# Edits to a minibinder against a Pseudomonas DUF3144 protein

The target is a DUF3144 domain-containing protein from Pseudomonas.

Target sequence: MDVVAFKQFINDQIQLFAEKLGDAKHSSNDGVSLGKLTFYLAVRQSIDKKASEQDMGLVGAFNDTLQALGMVEPGKTFMSKLDT

Starting minibinder: SNKEEVKKLAIKYIQQAQEILQDPNIESFSISEFENMIDKLIDVRKLLKKYAPDDSQAKYLTSQIETLERQLEIRVVVKEAKEKKEKEKEENN

Modelled complex:
């Protein structure tokens, strides 16, 4: 997956959970949709170099978790898994 | 001072964002109106970091600003999704 496809995936996820959050029929899942939307927005802002410190903290914690699991090399981000 | 001027501006923009988010007619706001408020918040957050980096009140204001930015961003993407869905219905009729 290259960076263009990854950005499209992130935008598709944002669209999906924005739809779910705006739909009254999904009120029982609002917390899940909000949590996922919050994370995907933080990732998009990070890609666009517009991340707040809170966004950097959220995405950074996820990345640290992947490094602890051996899925991402120390000193690198999960973005290093994208094809150039 | 530039620090005190930026803190005053931050308080003003925080109040404006809170008024939008608490407005009973929030559904009547356009995407452009939400985005303009987000841009103001981003700009003043950057000014706080530049002119008041170690100021405890500025750190508190920055945290409030980041929360409000996220709340407004959620309003933008929800409204974008609704408008796209309504446009698809019109095209199918």
């Amino acid at each position: 997956m290259d960076v263009v496809a990854f950005k499209q995936f992130i935008n598709d996820q944002i669209q999906l959970f924005a739809e779910k959050l705006g739909d009254a029929k999904h009120s029982s899942n609002d917390g899940v949709s909000l949590g996922k939307l919050t994370f995907y927005l933080a990732v998009r802002q990070s890609i666009d170099k517009k991340a707040s410190e809170q966004d950097m903290g959220l995405v950074g914690a996820f990345n640290d978790t992947l490094q602890a699991l051996g899925m991402v090399e120390p000193g690198k981000t999960f973005m290093s898994k994208l094809d150039t | 001072s530039n620090k005190e001027e930026v803190k005053k501006l931050a308080i003003k923009y925080i109040q404006q964002a809170q008024e939008i988010l608490q407005d009973p007619n929030i559904e009547s706001f356009s995407i452009s109106e939400f985005e303009n408020m987000i841009d103001k918040l981003i700009d003043v957050r950057k000014l706080l970091k530049k002119y008041a980096p170690d100021d405890s009140q500025a750190k508190y204001l920055t945290s409030q600003i980041e929360t409000l930015e996220r709340q407004l961003e959620i309003r933008v993407v929800v409204k974008e999704a609704k408008e796209k869905k309504e446009k698809e219905k019109e095209e199918n009729n």

All structures and binding outcomes here are computational predictions, and none has been measured.

1. E66N, I74T and V78W versus the starting design, the first incumbent: far weaker predicted binding. All lie on the binder's third helix. E66 hydrogen-bonds to the backbone of target E53 and Q54, I74 rests on target L37, and V78 on target A18 and L21. The mutant has no reliable modelled pose, so lost charge, lost hydrophobic surface and added bulk all remain possible causes.

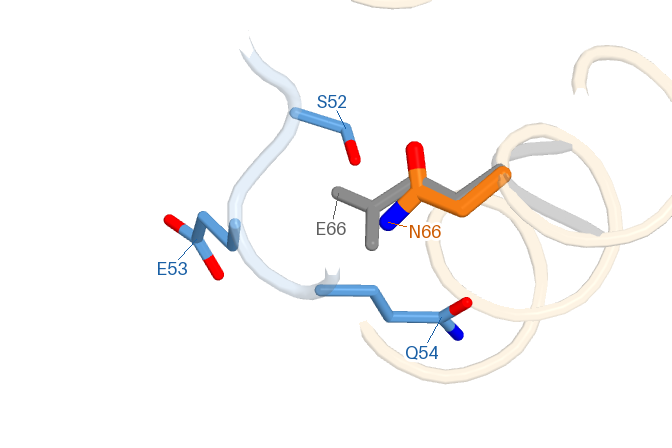
E66N overlaid on the earlier pose near target S52, E53 and Q54, with the old side chain gray, the new one orange and target residues blue. Dashes in these pictures mark polar contacts in a single prediction; the description keeps to bonds found in a majority of the models.

2. The R70V and K82N mutant is predicted to bind the target worse. Binder R70 lies against target L41 and forms a salt bridge with D55, whereas the short, uncharged valine only grazes T38 and D55. N82 keeps little of the lysine's contact with target G22. Binder E73 gains contact with target L41 and a salt bridge to R44, apparently too little to compensate.

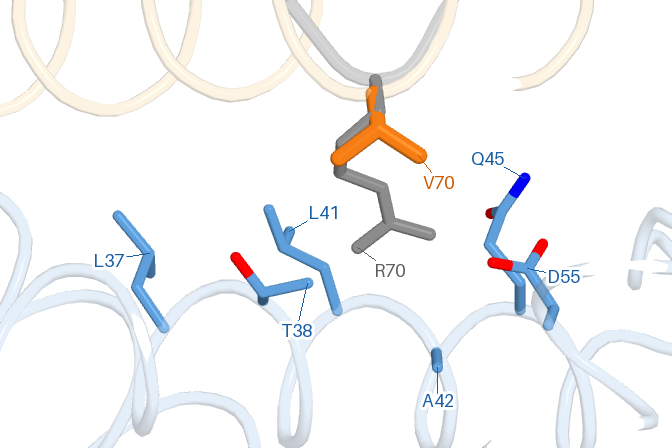
R70V with target T38, L41 and D55.

3. If T67V, E73Y and K84Q go ahead, the incumbent is expected to remain much the better binder. Y73 trades the glutamate's hydrogen bond to target Q45 for one to R44 and lies against L41. Binder positions 67 and 84 stay marginal, near target Q54 and Q15. Meanwhile binder E66 loses its hold on target S52 and E53, suggesting that the large ring may disturb the fit farther along the helix.

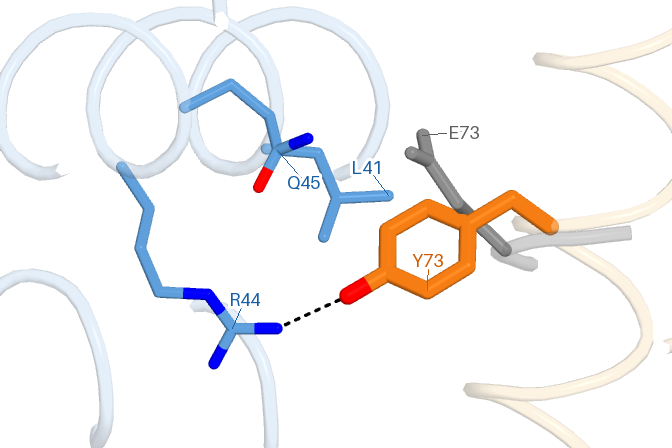
E73Y with target L41, R44 and Q45.

4. According to the model, E66P with V77I likely diminishes binding. Proline gives up the glutamate's backbone hydrogen bonds to target E53 and Q54, and can also distort a helix. V77 nestles among target I14, A18 and L37, but the larger isoleucine meets L41 instead. Binder I74 and K82 also lose their contacts, as though the helix no longer sits properly.

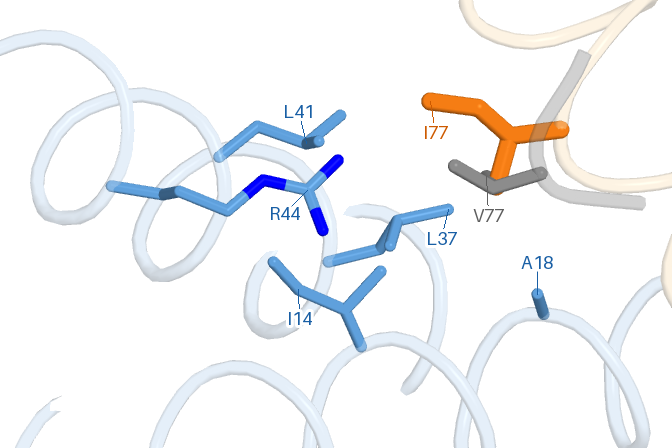
V77I with target I14, A18, L37 and L41.

5. The prediction for K49A, E66D, I74G and A81H is that binding is sharply down. No dependable pose emerges. K49, on the binder's second helix, only skims target E53, and D66 shortens a contacting acid. Glycine removes the side chain that covers target L37, while histidine puts a ring where alanine fits against A18 and E19. These last edits are plausible causes, though neither is tested alone.

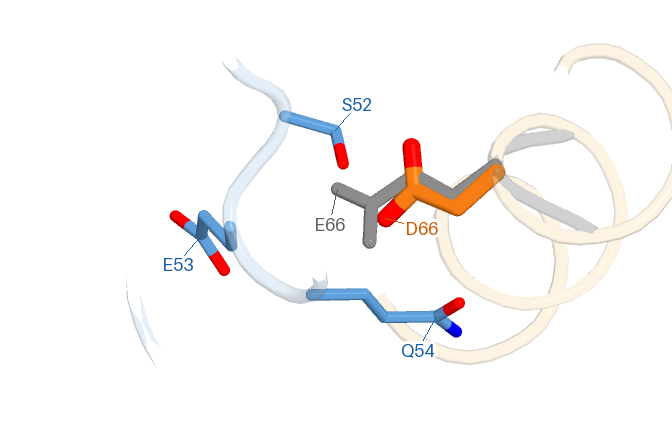
E66D overlaid on the earlier pose near target S52, E53 and Q54.

6. S63P and A81N versus the incumbent: equivalent predicted binding. P63 makes a backbone hydrogen bond to target Q54, which serine hardly reaches. N81 stays against target A18 and E19 and adds hydrogen bonding to Q15, while binder K85 forms a salt bridge with E19. These polar gains may only repay the cost of shedding water. The edits are not kept.

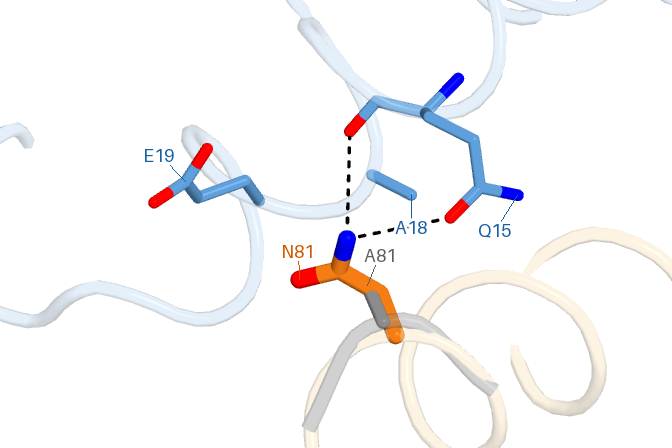
A81N with target Q15, A18 and E19.

7. The S63R and A81G mutant binds the target less well in the prediction. Arginine, like serine, only brushes target Q54, and binder E66 loses its hydrogen bond to that residue's backbone. Glycine gives up alanine's contact with target A18 and E19. Even a methyl group may matter here, both to fill space and to steady the helix.

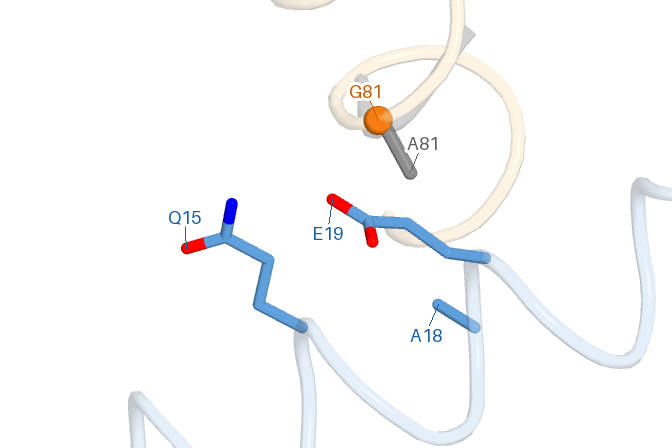
A81G with target Q15, A18 and E19.

8. With S56K and K87Q in place, the incumbent is expected to be roughly matched. Neither position, at opposite ends of the binder's third helix, makes lasting contact with the target before or after. Moving a positive charge between these sites seems to matter little, and the starting design remains the incumbent.

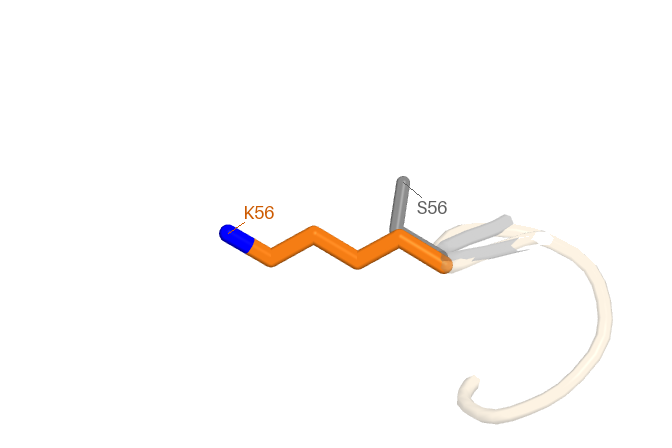
S56K, with no target residue near enough to draw.

9. The model suggests that F29M, E66D, E73L and R75A together enhance binding. L73 replaces a hydrogen bond to target Q45 with packing against Q45 and L41, a nonpolar neighbor that suits leucine. D66 still meets target S52 and Q54 without the backbone hydrogen bonds. Binder positions 29, in a loop, and 75 make no steady contact. Binder R70 leaves target L41 and D55 to hydrogen-bond with Q54, while binder V77 reaches L41 and K85 pairs with D23. Better hydrophobic packing may explain the gain, but no edit is isolated. This mutant becomes the incumbent.

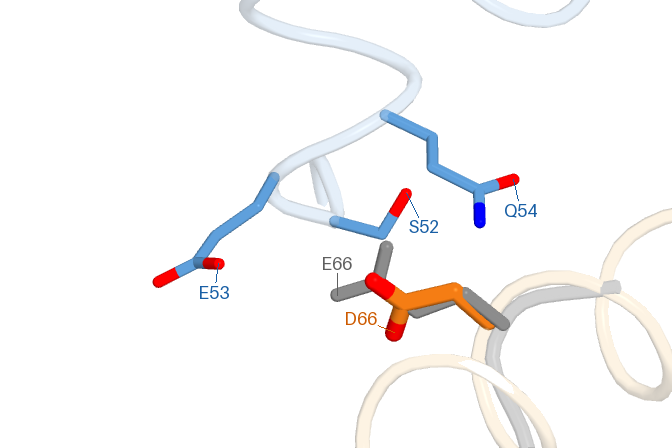
E66D with target S52, E53 and Q54.

10. For I42V and K84R, the computed call is that binding is up. Position 42, on the binder's second helix, stays clear of the target. In the incumbent, K84 both touches and hydrogen-bonds to target Q15, and arginine retains only the packing. The contacts do not explain the improvement. Both edits are carried forward.

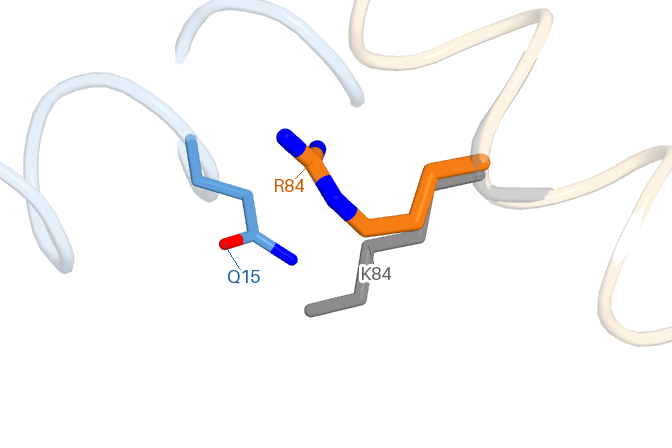
K84R with target Q15.

11. L73N, K82H and K85L versus the incumbent: weaker predicted binding. The polar N73 scarcely reaches target L41 and Q45, losing leucine's fit against Q45, and H82 no longer meets G22. Binder K85 has no steady partner in this incumbent, and its leucine replacement settles against target E19. That pairing of a hydrocarbon with an acid seems not to offset the losses.

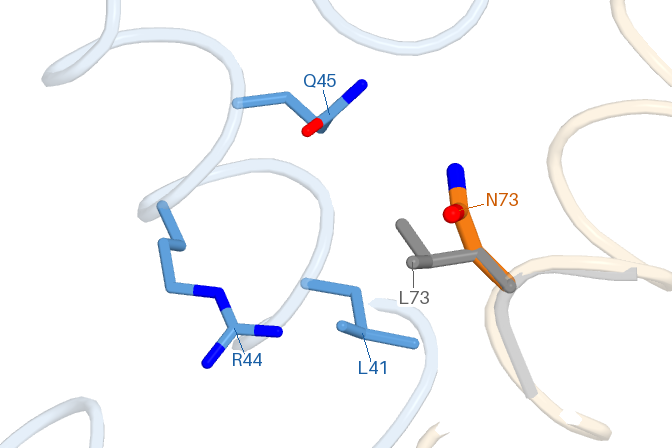
L73N with target L41, R44 and Q45.

12. The S63G, R70T and E91A mutant is modelled as binding the target better. G63 keeps serine's backbone hydrogen bond to target Q54, which needs no side chain. Binder R70 by now only grazes target T38 and Q54, and threonine is similarly peripheral, near T38 and D55. Position 91 makes no lasting contact, and binder V77 loses target L41. Shedding a flexible, underused arginine might help, but the contacts offer no clear reason. This is the new incumbent.

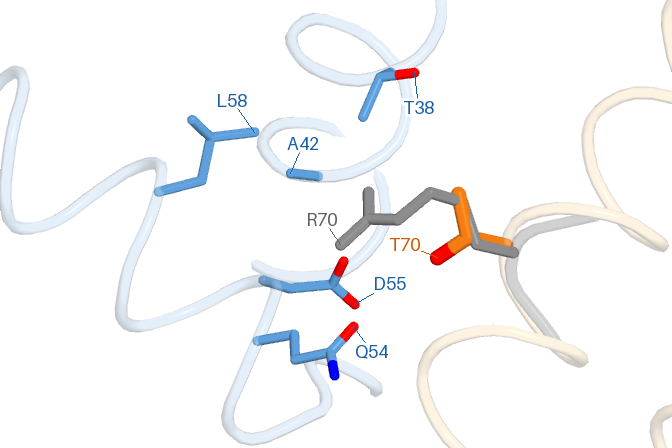
R70T with target T38, Q54 and D55.

13. If G63L and V78F are made, the incumbent is predicted to stay the better binder. L63 loses the backbone hydrogen bond to target Q54. Valine fits against target A18 and L21, whereas phenylalanine shifts to L21 and G22. Binder K82 loses G22, although I74 gains target L34. The ring may be too large to sit where valine does.

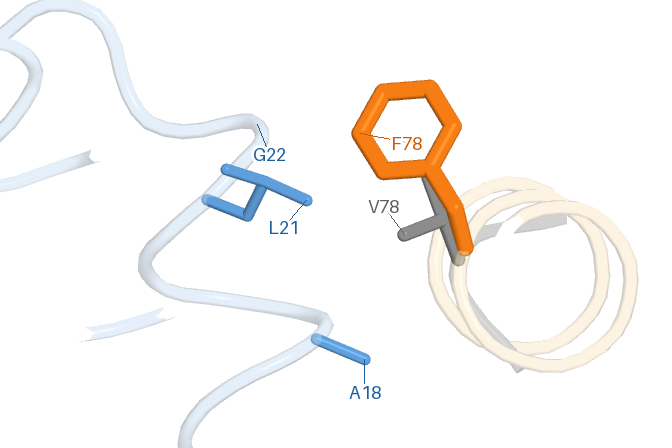
V78F with target A18, L21 and G22.

14. On the model's evidence, E69H, L73N, V78W and R84T likely diminish binding greatly. H69 loses the glutamate's hydrogen bond to target Q45, and N73 loses leucine's packing there. Despite its size, W78 only skims target A18, G22 and K25, and T84 hardly reaches Q15. Binder K82 again leaves G22. Contact weakens along much of the helix, so the blame cannot be assigned to one edit.

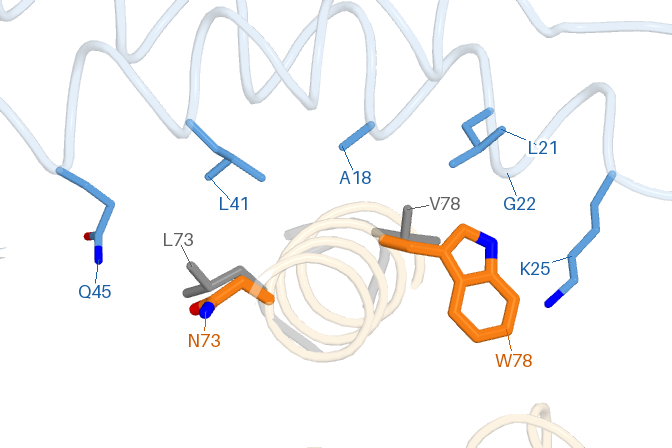
V78W and L73N with target A18, L21, G22, K25, L41 and Q45.

15. The forecast for D66E and R84I is that binding is down. The longer acid recovers its backbone hydrogen bonds to target E53 and Q54, I84 still meets Q15, and binder L73 and V77 reach L41. However, binder T67 and E69 lose their hydrogen bonds to target Q54 and Q45. Glutamate may secure its own contacts at its neighbors' expense, or position 84 may prefer a basic residue.

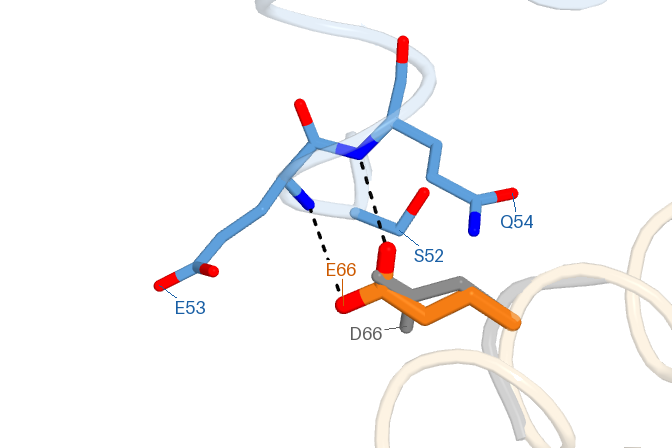
D66E with target S52, E53 and Q54.

16. T67W and R84K versus the incumbent: about equal predicted binding. Tryptophan gives up threonine's hydrogen bond to target Q54 and makes little contact, while lysine lies against Q15 as arginine does. Binder G63 also loses its bond to Q54, but D66 gains one to that residue's backbone, which may compensate. The incumbent stays.

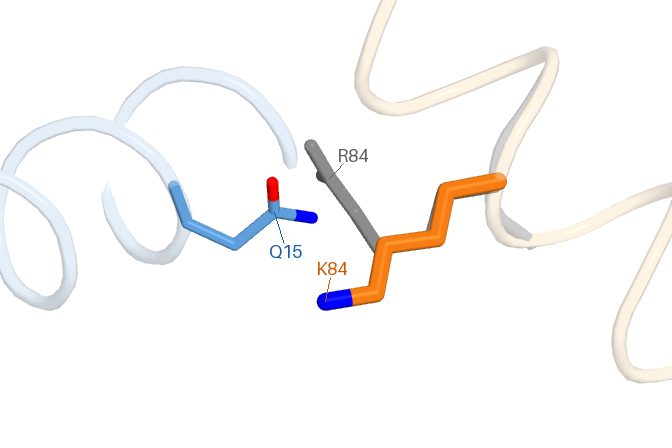
R84K with target Q15.

17. The D66Y and T70N mutant is predicted to bind the target far worse. Tyrosine keeps contact with target Q54 but loses S52, and N70 hydrogen-bonds to T38. Binder G63 and T67 lose their hydrogen bonds to target Q54, as does E69 to Q45. A new salt bridge from binder K49 to target E53 and added packing on L34 and L41 do not rescue it. The bulky ring may disrupt this polar end of the interface.

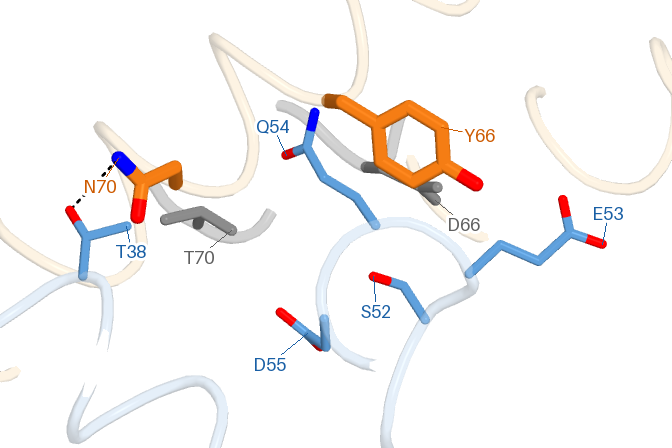
D66Y and T70N with target T38, S52, E53, Q54 and D55.

The best design is mutant 12, which carries F29M, I42V, S63G, E66D, R70T, E73L, R75A, K84R and E91A. It has a confidently modelled interface and is predicted to bind far better than the start.

Final sequence: SNKEEVKKLAIKYIQQAQEILQDPNIESMSISEFENMIDKLVDVRKLLKKYAPDDSQAKYLTGQIDTLETQLLIAVVVKEAKERKEKEKEANN

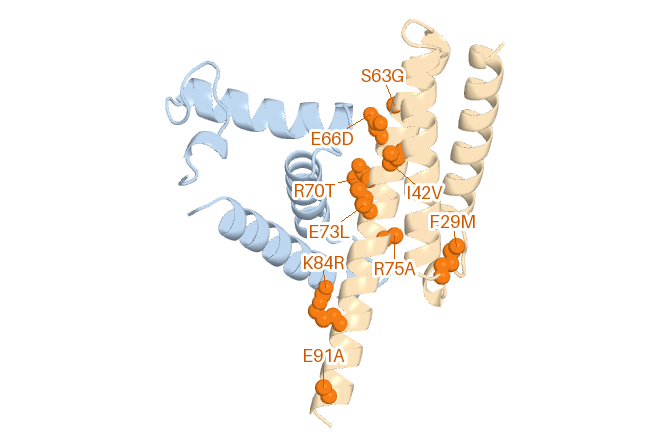
The final complex, with the target pale blue, the binder pale orange and side chains that differ from the start as orange spheres.

The predictions favor a binder whose third helix lays compact nonpolar side chains against the target: I74 on L37, V77 among I14, A18 and L37, V78 on A18 and L21, and A81 on A18 and E19. Leucine is favored at binder position 73, beside target Q45, and asparagine appears tolerated at 81.

At one end, they favor a short acid at binder position 66 against target S52 and Q54, despite the like charge of E53 nearby. Hydrogen bonds run from the binder's G63 backbone and T67 to target Q54, and from binder E69 to Q45, while threonine suffices at 70. At the other end, long basic side chains suit the site: binder K82 against target G22, R84 or lysine against Q15, and K85 near D23.

Since edits always come in groups, the cautions are inferences. The predictions disfavor aromatic rings at binder positions 66, 73 and 78, proline at 66, asparagine at 73, smaller or polar residues at 74, and glycine or histidine at 81. An added contact appears to be worth little when it unsettles those already along the helix.